Interviewer: Our target is a DUF1203 domain-containing protein from Actinomycetes: MSDYLIHPLNERGTGGVAVTAGGGEPLRCCLRYATAGEEMALFNYEQPLPGDGPYQQKGAVFTHAEDCAGPASVTAYPREWVGRPQALRAYDARGWIHPSTHVHDGADPDAAIASVLAHPEVVEAHSHNLGYGCYMFRVTRR

The starting binder is a nanobody of 114 residues: QVQLVESGGGLVQVGGSLRLSCVVSGSVSNNPLMGWYRQAPGKRREMVADIDWSGDTDYAGSVKGRFTISRDNAKKTSYLQMNNVKPEDTGVYYCRLFNGGEYWGQGTQVTVSS

The predicted pose of the binder on its target:
Amino acid sequence: MSDYLIHPLNERGTGGVAVTAGGGEPLRCCLRYATAGEEMALFNYEQPLPGDGPYQQKGAVFTHAEDCAGPASVTAYPREWVGRPQALRAYDARGWIHPSTHVHDGADPDAAIASVLAHPEVVEAHSHNLGYGCYMFRVTRR
Amino acid sequence: QVQLVESGGGLVQVGGSLRLSCVVSGSVSNNPLMGWYRQAPGKRREMVADIDWSGDTDYAGSVKGRFTISRDNAKKTSYLQMNNVKPEDTGVYYCRLFNGGEYWGQGTQVTVSS
């Protein structure tokens, strides 16, 4: 059973660039690929971390432009994104990188997430696509 | 805008049963995780049970086999059926909703008396 929660973006793209989807853009509000014609925002998202540590990151993300129903589940890995390689950045309660941080190929994302959350000092992990390094979502224990 | 209202708390004898309800009002995404937490005096708030939109449940070890969480998506309501209650179950029970945002009810007191 999944022992983690996935945190989609509940923030709307205030001050972002309005974009009509061409199809296939990864929406962080609902954790799926956009279909052609959906109205999106592209904006610079500051990933939330505890404390004021030096590991804060920002980067471009897509969300729906308007209110969104959210993901199909907050307790299951996004089905469309299985098999997509990820960097899992594990963080402790200070918001500092934890050594359990690693790359996985996306074939068994539940096991990868479980491995970082099994460390009691890890309070959350962020998943980033490889290549451009884009933030996808964060996870915490259930 | 989102509000959670618990009901069904009160006094119950050891070994008895009680059913808690949590009604959600306002706009919420279709697929929230709904849960129940409790806090005894002088202790930290602890998870009791939760249930996702598909009916998948999780329970604290101390309540497994005695408590059952369920939900009615049409009524936007979760239920906690508490059976065979023990003195250690005494506390304030809080409804929680998680959909990427986190929402809490104000709590309902459950008191288990011998």
């Amino acid at each position: 059973m999944s022992d983690y929660l996935i945190h989609p973006l509940n923030e709307r793209g205030t001050g972002g660039v309005a974009v009509t989807a061409g199809g296939g853009e990864p929406l962080r509000c609902c954790l799926r690929y956009a279909t052609a014609g959906e109205e999106m925002a592209l904006f610079n998202y500051e990933q939330p971390l505890p404390g004021d540590g030096p590991y804060q990151q920002k980067g471009a993300v897509f969300t729906h432009a308007e209110d969104c129903a959210g993901p199909a589940s907050v307790t299951a890995y996004p089905r469309e994104w299985v098999g997509r390689p990820q960097a899992l950045r594990a963080y402790d309660a200070r918001g500092w990188i934890h050594p359990s941080t690693h790359v996985h190929d996306g074939a068994d994302p539940d096991a990868a997430i479980a491995s970082v959350l099994a460390h009691p000092e890890v309070v959350e992990a962020h998943s980033h696509n490889l290549g451009y390094g884009c933030y996808m979502f964060r996870v915490t224990r259930r | 805008q989102v509000q959670l209202v618990e009901s069904g708390g009160g006094l119950v004898q050891v070994g008895g049963s009680l059913r808690l309800s949590c009604v959600v009002s306002g706009s919420v995404s279709n697929n929230p995780l709904m849960g129940w937490y409790r806090q005894a005096p002088g202790k930290r708030r602890e998870m009791v049970a939760d249930i996702d939109w598909s009916g998948d449940t999780d329970y604290a070890g101390s309540v497994k086999g005695r408590f059952t969480i369920s939900r009615d998506n049409a009524k936007k309501t979760s239920y906690l059926q508490m059976n065979n209650v023990k003195p250690e179950d005494t506390g304030v029970y809080y409804c929680r909703l998680f959909n990427g945002g986190e929402y809490w009810g104000q709590g309902t007191q459950v008191t288990v008396s011998s």

Which part of the target concerns us?

Designer: The site brings together target M1, the stretch from L5 to R12, C29, most of T63 to T75, and R138 and R142. It is mainly loops, with some strand. Numbering runs sequentially along each chain, with no antibody scheme. All structures and outcomes here are inferred from computed predictions, and none is measured. The starting nanobody has no reliable placement on the target.

Interviewer: The first step pairs S29F in the binder's CDR1 with G100N in CDR3. Which direction does binding move?

Designer: Downward, in the prediction. Neither version docks convincingly, so contacts cannot explain the drop. The starting sequence remains our working design.

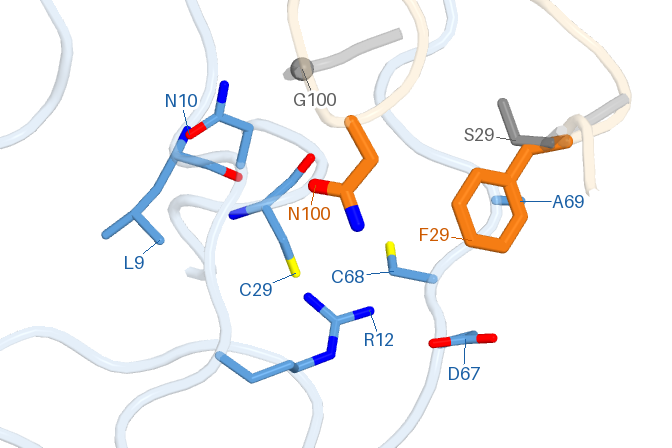
S29F and G100N near target N10, R12, C29 and C68, with the old binder laid onto the new pose, old side chains gray, new ones orange and target residues blue. Only one of the repeated predictions is pictured each time, with dashes for its possible hydrogen bonds; the description keeps to bonds found in a majority of the models.

Interviewer: Would swapping the working design for the D50K variant improve it?

Designer: No, it's a predicted setback. The replacement reverses a charge in CDR2, but with both poses uncertain, I can't name a partner for either side chain. D50 stays.

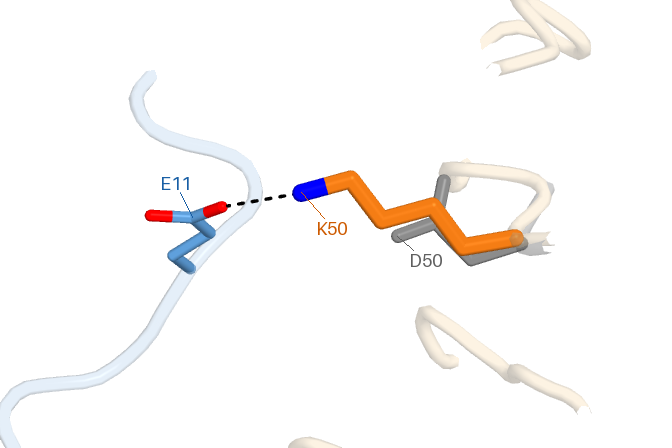
D50K and target E11, with the old binder laid onto the new pose.

Interviewer: How would you categorise G100N alone: affinity-enhancing, reducing or neutral?

Designer: Affinity-reducing, as modelled. There is still no trustworthy pose to interpret, but the asparagine is evidently unfavorable without S29F too.

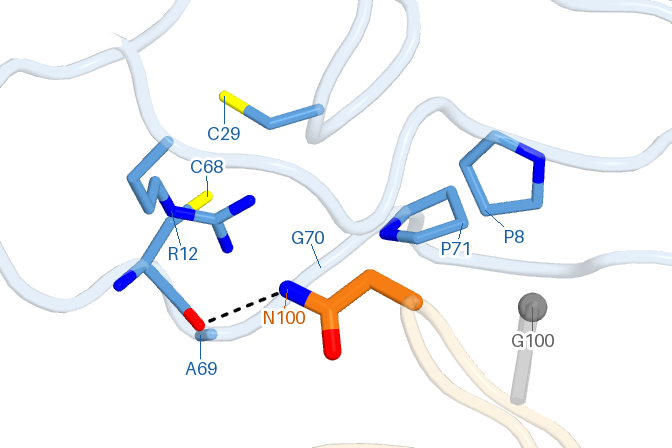
G100N with target P8, R12, C29 and C68 to P71.

Interviewer: Is D52E together with W53R, both in CDR2, harmful or helpful?

Designer: Helpful, the prediction suggests, and a credible pose appears. Binder E52 rests against target M1, S73 and T75, hydrogen bonding to S73 and T75, including the latter's backbone. Binder R53 hydrogen bonds to the backbone of target A69 and P71.

Glutamate reaches farther than aspartate toward hydroxyl groups, and arginine is a good donor for a loop's exposed carbonyls. Either could account for the gain, since they arrive together. Both enter the working design.

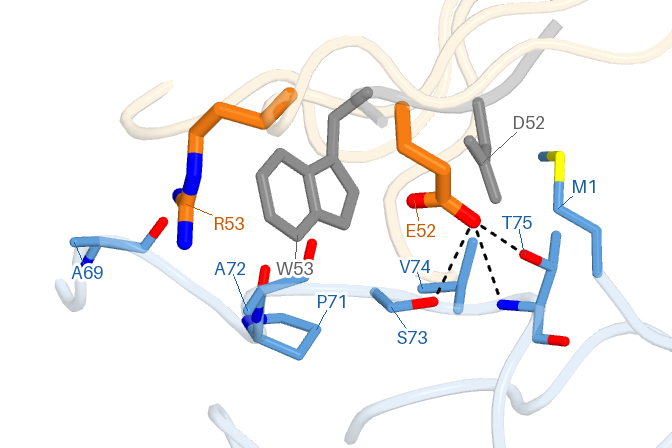
D52E and W53R with target M1, A69, P71, S73 and T75.

Interviewer: Evaluate G100N on this background: better binder, worse or equivalent?

Designer: A far worse binder, by prediction. Binder G100 only grazes target H7, P8 and N10, yet with asparagine the whole placement becomes uncertain. Perhaps there is no room for a side chain, or CDR3 needs a backbone shape that glycine adopts easily. We keep glycine.

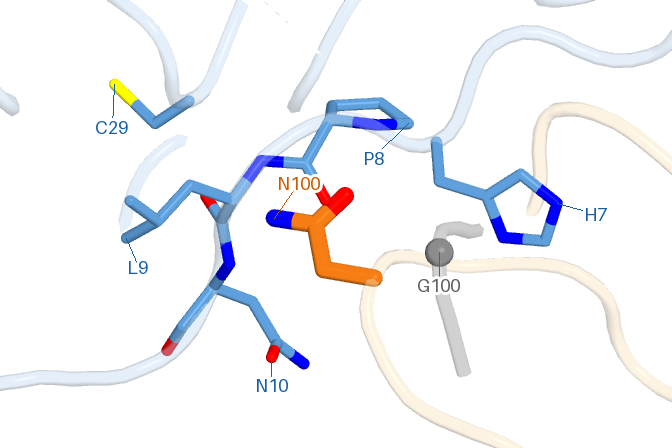
G100N with target H7 to N10 and C29.

Interviewer: Which way does binding go with E52R and D58E, both in CDR2?

Designer: Steeply downward, as computed. In the working design, E52 bonds to target S73 and T75, while binder D58 touches target M1 and forms a salt bridge with R142. The variant has no dependable pose. Arginine cannot accept hydrogen bonds as glutamate does, which may matter, but D58E could share the blame. Neither is kept.

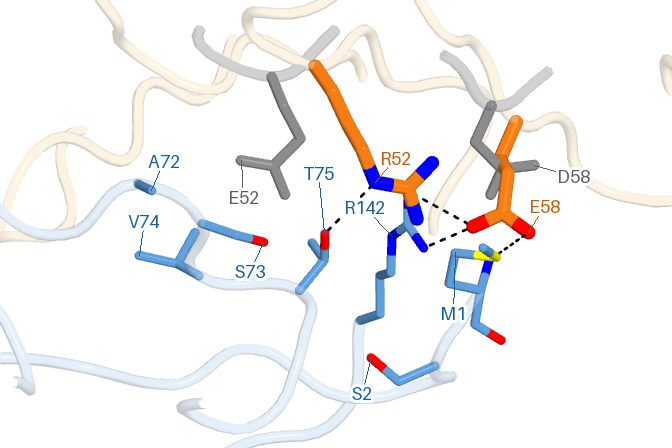
E52R and D58E with target M1, S73, T75 and R142.

Interviewer: Would adding S29F alone improve the working design?

Designer: Yes, a large predicted improvement. The binder's serine touches target D67 and hydrogen bonds to the backbone of C68. Phenylalanine nestles among target N10, E11, R12, C29, T63, H64, E66, D67 and C68, and its own backbone bonds to that of C68. The ring probably fills a space between these segments that serine leaves empty. Even polar residues offer carbon surfaces to lie against.

Nearby, binder N30 trades contact with target A69 for hydrogen bonds to the backbone of target L9 and C29, and binder R53 gains contact with target A72. We carry F29 forward. Its earlier trial included G100N and lacked the CDR2 replacements, so a losing pair need not condemn both members.

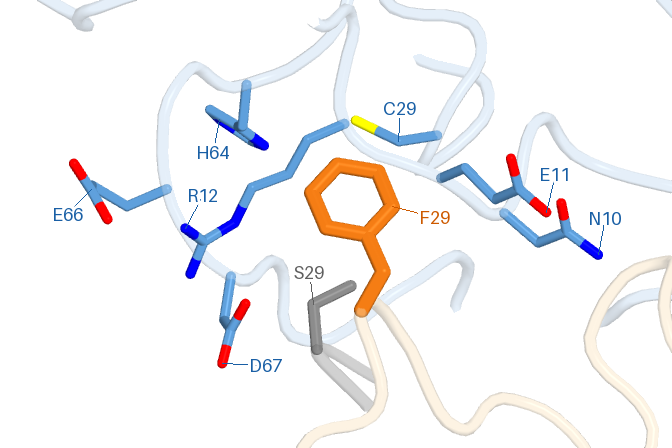
S29F with target N10 to R12, C29, H64, E66 and D67, the old binder laid onto the new pose.

Interviewer: Does S54Y, in CDR2, help or harm?

Designer: It apparently harms predicted binding. Binder S54 hydrogen bonds to the backbone of target A72 through both its side chain and its backbone. Tyrosine still touches A72 but loses those bonds. Binder R53 also loses its bond to target P71 and its contact with A72, and binder F29 parts from target T63. The bulky ring may push the loops out of register, so S54 stays.

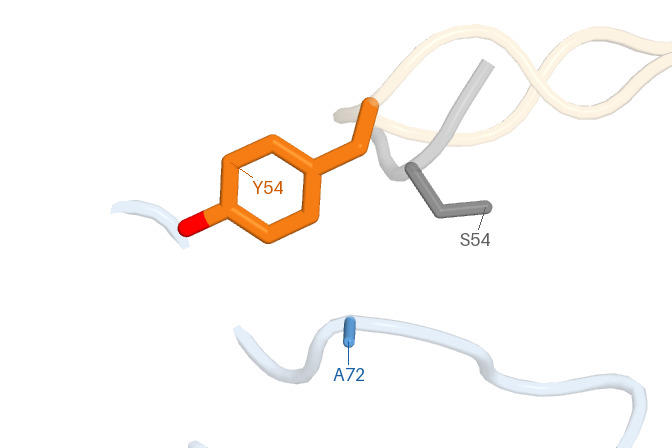
S54Y beside target A72.

Interviewer: With F29 in place, which category does G100N fall into?

Designer: Strongly affinity-reducing, in the prediction. The backbone of binder G100 now hydrogen bonds to target H7, and asparagine again leaves no reliable pose. That fits a close backbone approach that a side chain would disturb. The working design is unchanged.

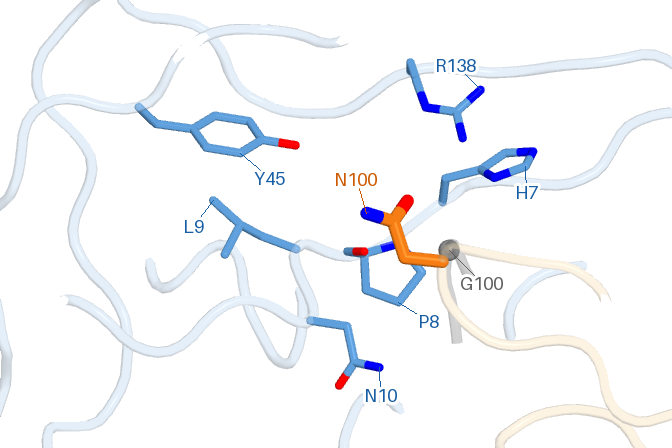
G100N with target H7 to N10, Y45 and R138.

Interviewer: Does F98Y, in CDR3, make a better, worse or equivalent binder?

Designer: A far worse one, as modelled. Binder F98 lies against target L5, H7 and V74. Tyrosine keeps those contacts, adds I6, and hydrogen bonds to H7 and the I6 backbone, so the contacts don't explain the result. Burying a hydroxyl may cost more than the bonds repay, but that is conjecture. We retain F98.

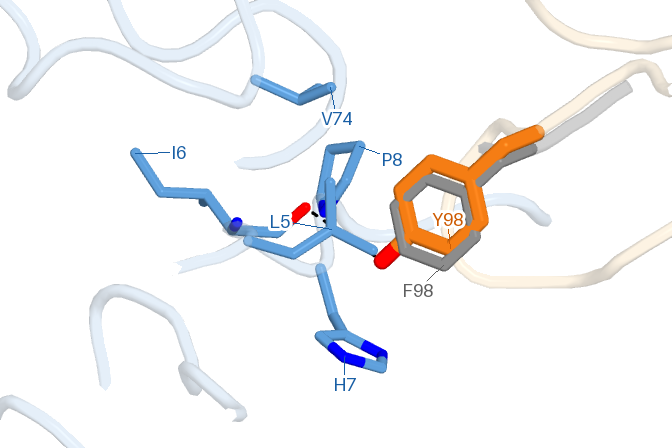
F98Y with target L5 to P8 and V74.

Interviewer: Where does binding move with P32E in CDR1 plus D58E?

Designer: Sharply downward, by prediction. Binder E32 touches target P71 and V74 just as proline does, but brings a charge to a nonpolar patch. Binder E58 still touches target R142, though the salt bridge and the M1 contact are gone. Binder N30 loses its bonds to the target backbone and F29 loses target T63, while binder F98 gains target I6.

Proline may hold CDR1 in shape, and aspartate may have the right reach for the salt bridge. This step can't separate the two, and both replacements are dropped.

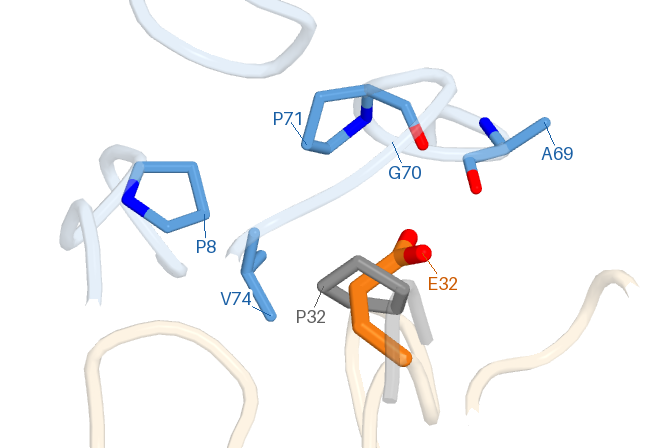
P32E with target P8, A69 to P71 and V74.

Interviewer: Would the E52Y variant be an improvement on the working design?

Designer: No, a major predicted setback. Binder E52 hydrogen bonds to target S73, T75 and the backbone of V74, and with tyrosine the docking becomes uncertain. A carboxylate seems suited to this cluster of donors in a way a large ring is not. That would also fit the loss in the step containing E52R. E52 stays.

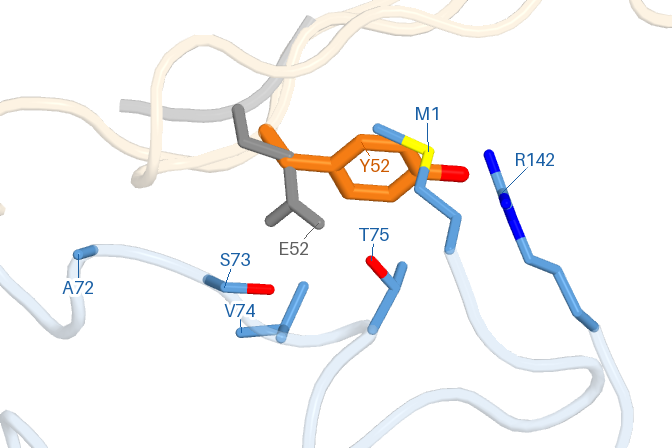
E52Y with target M1, A72 to T75 and R142, the variant laid onto the earlier design's pose.

Interviewer: Categorise N30H in CDR1 together with S54N.

Designer: Affinity-enhancing, as computed. Binder H30 keeps asparagine's bonds to the backbone of target L9 and C29 and its contact with C68, and now also rests against target P8, N10, C29 and G70. Binder N54 keeps the contact and backbone-to-backbone bond with target A72, though serine's side-chain bond goes. Binder F29 loses contact with target T63, and binder N99 no longer packs against target N10.

Histidine plausibly adds surface while preserving hydrogen bonds, but neither replacement is tested alone. Both join the working design.

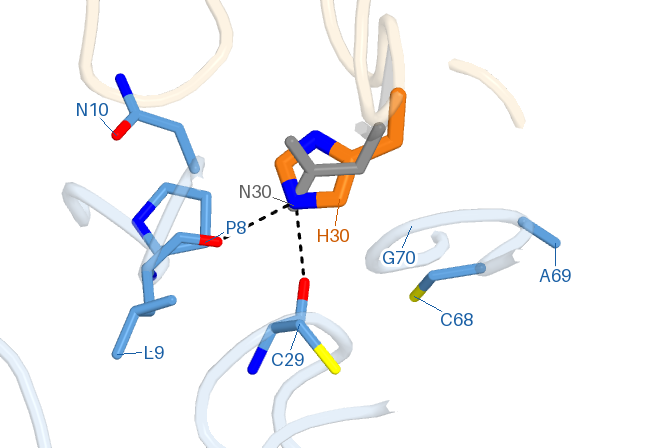
N30H with target P8 to N10, C29 and C68 to G70.

Interviewer: Is F29I with G100Y harmful or helpful?

Designer: Very harmful, the prediction suggests. The working design has F29 among target N10 to R12, C29, H64 and C68, and its G100 backbone bonded to target H7. The variant cannot be placed with confidence. Branched isoleucine may fit less well than a flat ring, but losing glycine could be enough by itself. We keep neither.

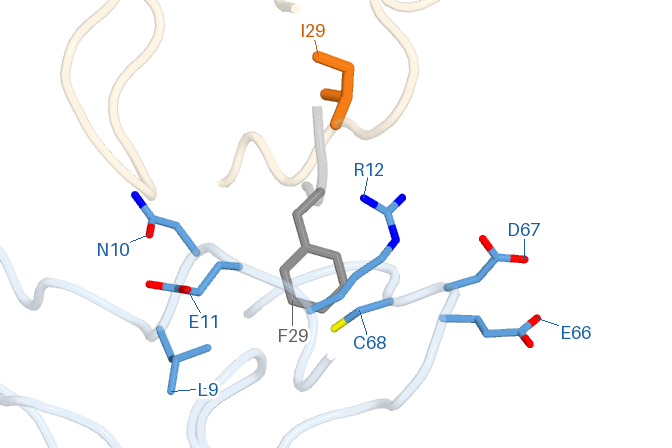
F29I with target L9 to R12 and E66 to C68, the variant laid onto the earlier design's pose.

Interviewer: Evaluate D50G with G100K: better, worse or equivalent?

Designer: A far worse predicted binder, with no dependable pose. Binder D50 forms a salt bridge with target R142, which glycine cannot do, and lysine puts a long side chain where the binder's backbone meets target H7. Either could be responsible, and both are discarded.

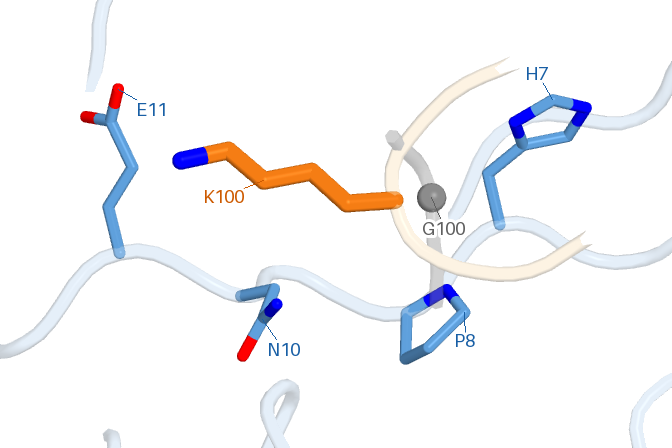
G100K with target H7, P8, N10 and E11.

Interviewer: Which design comes out best overall?

Designer: The one carrying S29F, N30H, D52E, W53R and S54N. It is predicted to bind far better than the start, with a confidently modelled interface: QVQLVESGGGLVQVGGSLRLSCVVSGSVFHNPLMGWYRQAPGKRREMVADIERNGDTDYAGSVKGRFTISRDNAKKTSYLQMNNVKPEDTGVYYCRLFNGGEYWGQGTQVTVSS

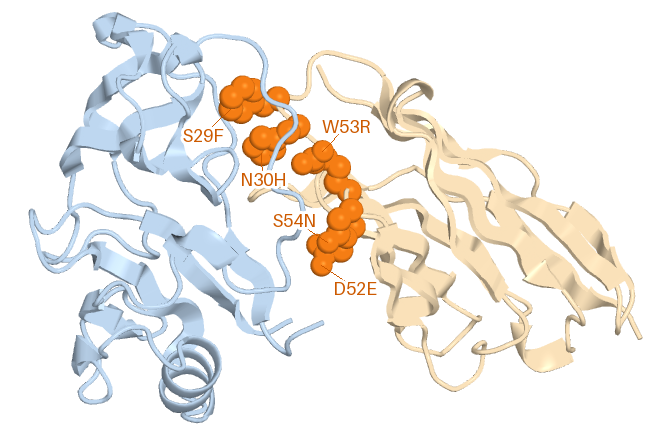
The whole final complex, with the target pale blue, the binder pale orange and side chains that differ from the start as orange spheres.

Interviewer: So what does this target want from a binder?

Designer: In CDR1, the predictions favor an aromatic ring at 29, between the target's N10 to R12 and H64 to C68 segments. That is the clearest gain from a single replacement. Beside it, they favor a residue at 30 that both packs and bonds to target backbone, as histidine does. Nonpolar binder residues P32, L33 and F98 cover target V74.

In CDR2, they favor polar partners: glutamate at 52 for target S73 and T75, arginine at 53 for the target backbone from A69 to P71, and a compact residue at 54 that preserves backbone pairing with target A72. Binder aspartates 50 and 58 pair with target R142. The preferences at 30, 53 and 58 rest on paired replacements, so they are less certain. In CDR3, N99 bonds to target N10 and the G100 backbone to target H7.

The predictions argue against tyrosine at binder 52, 54 or 98 and, more tentatively, against a charge at 32 or changing either aspartate. Most consistently, they favor leaving glycine at 100.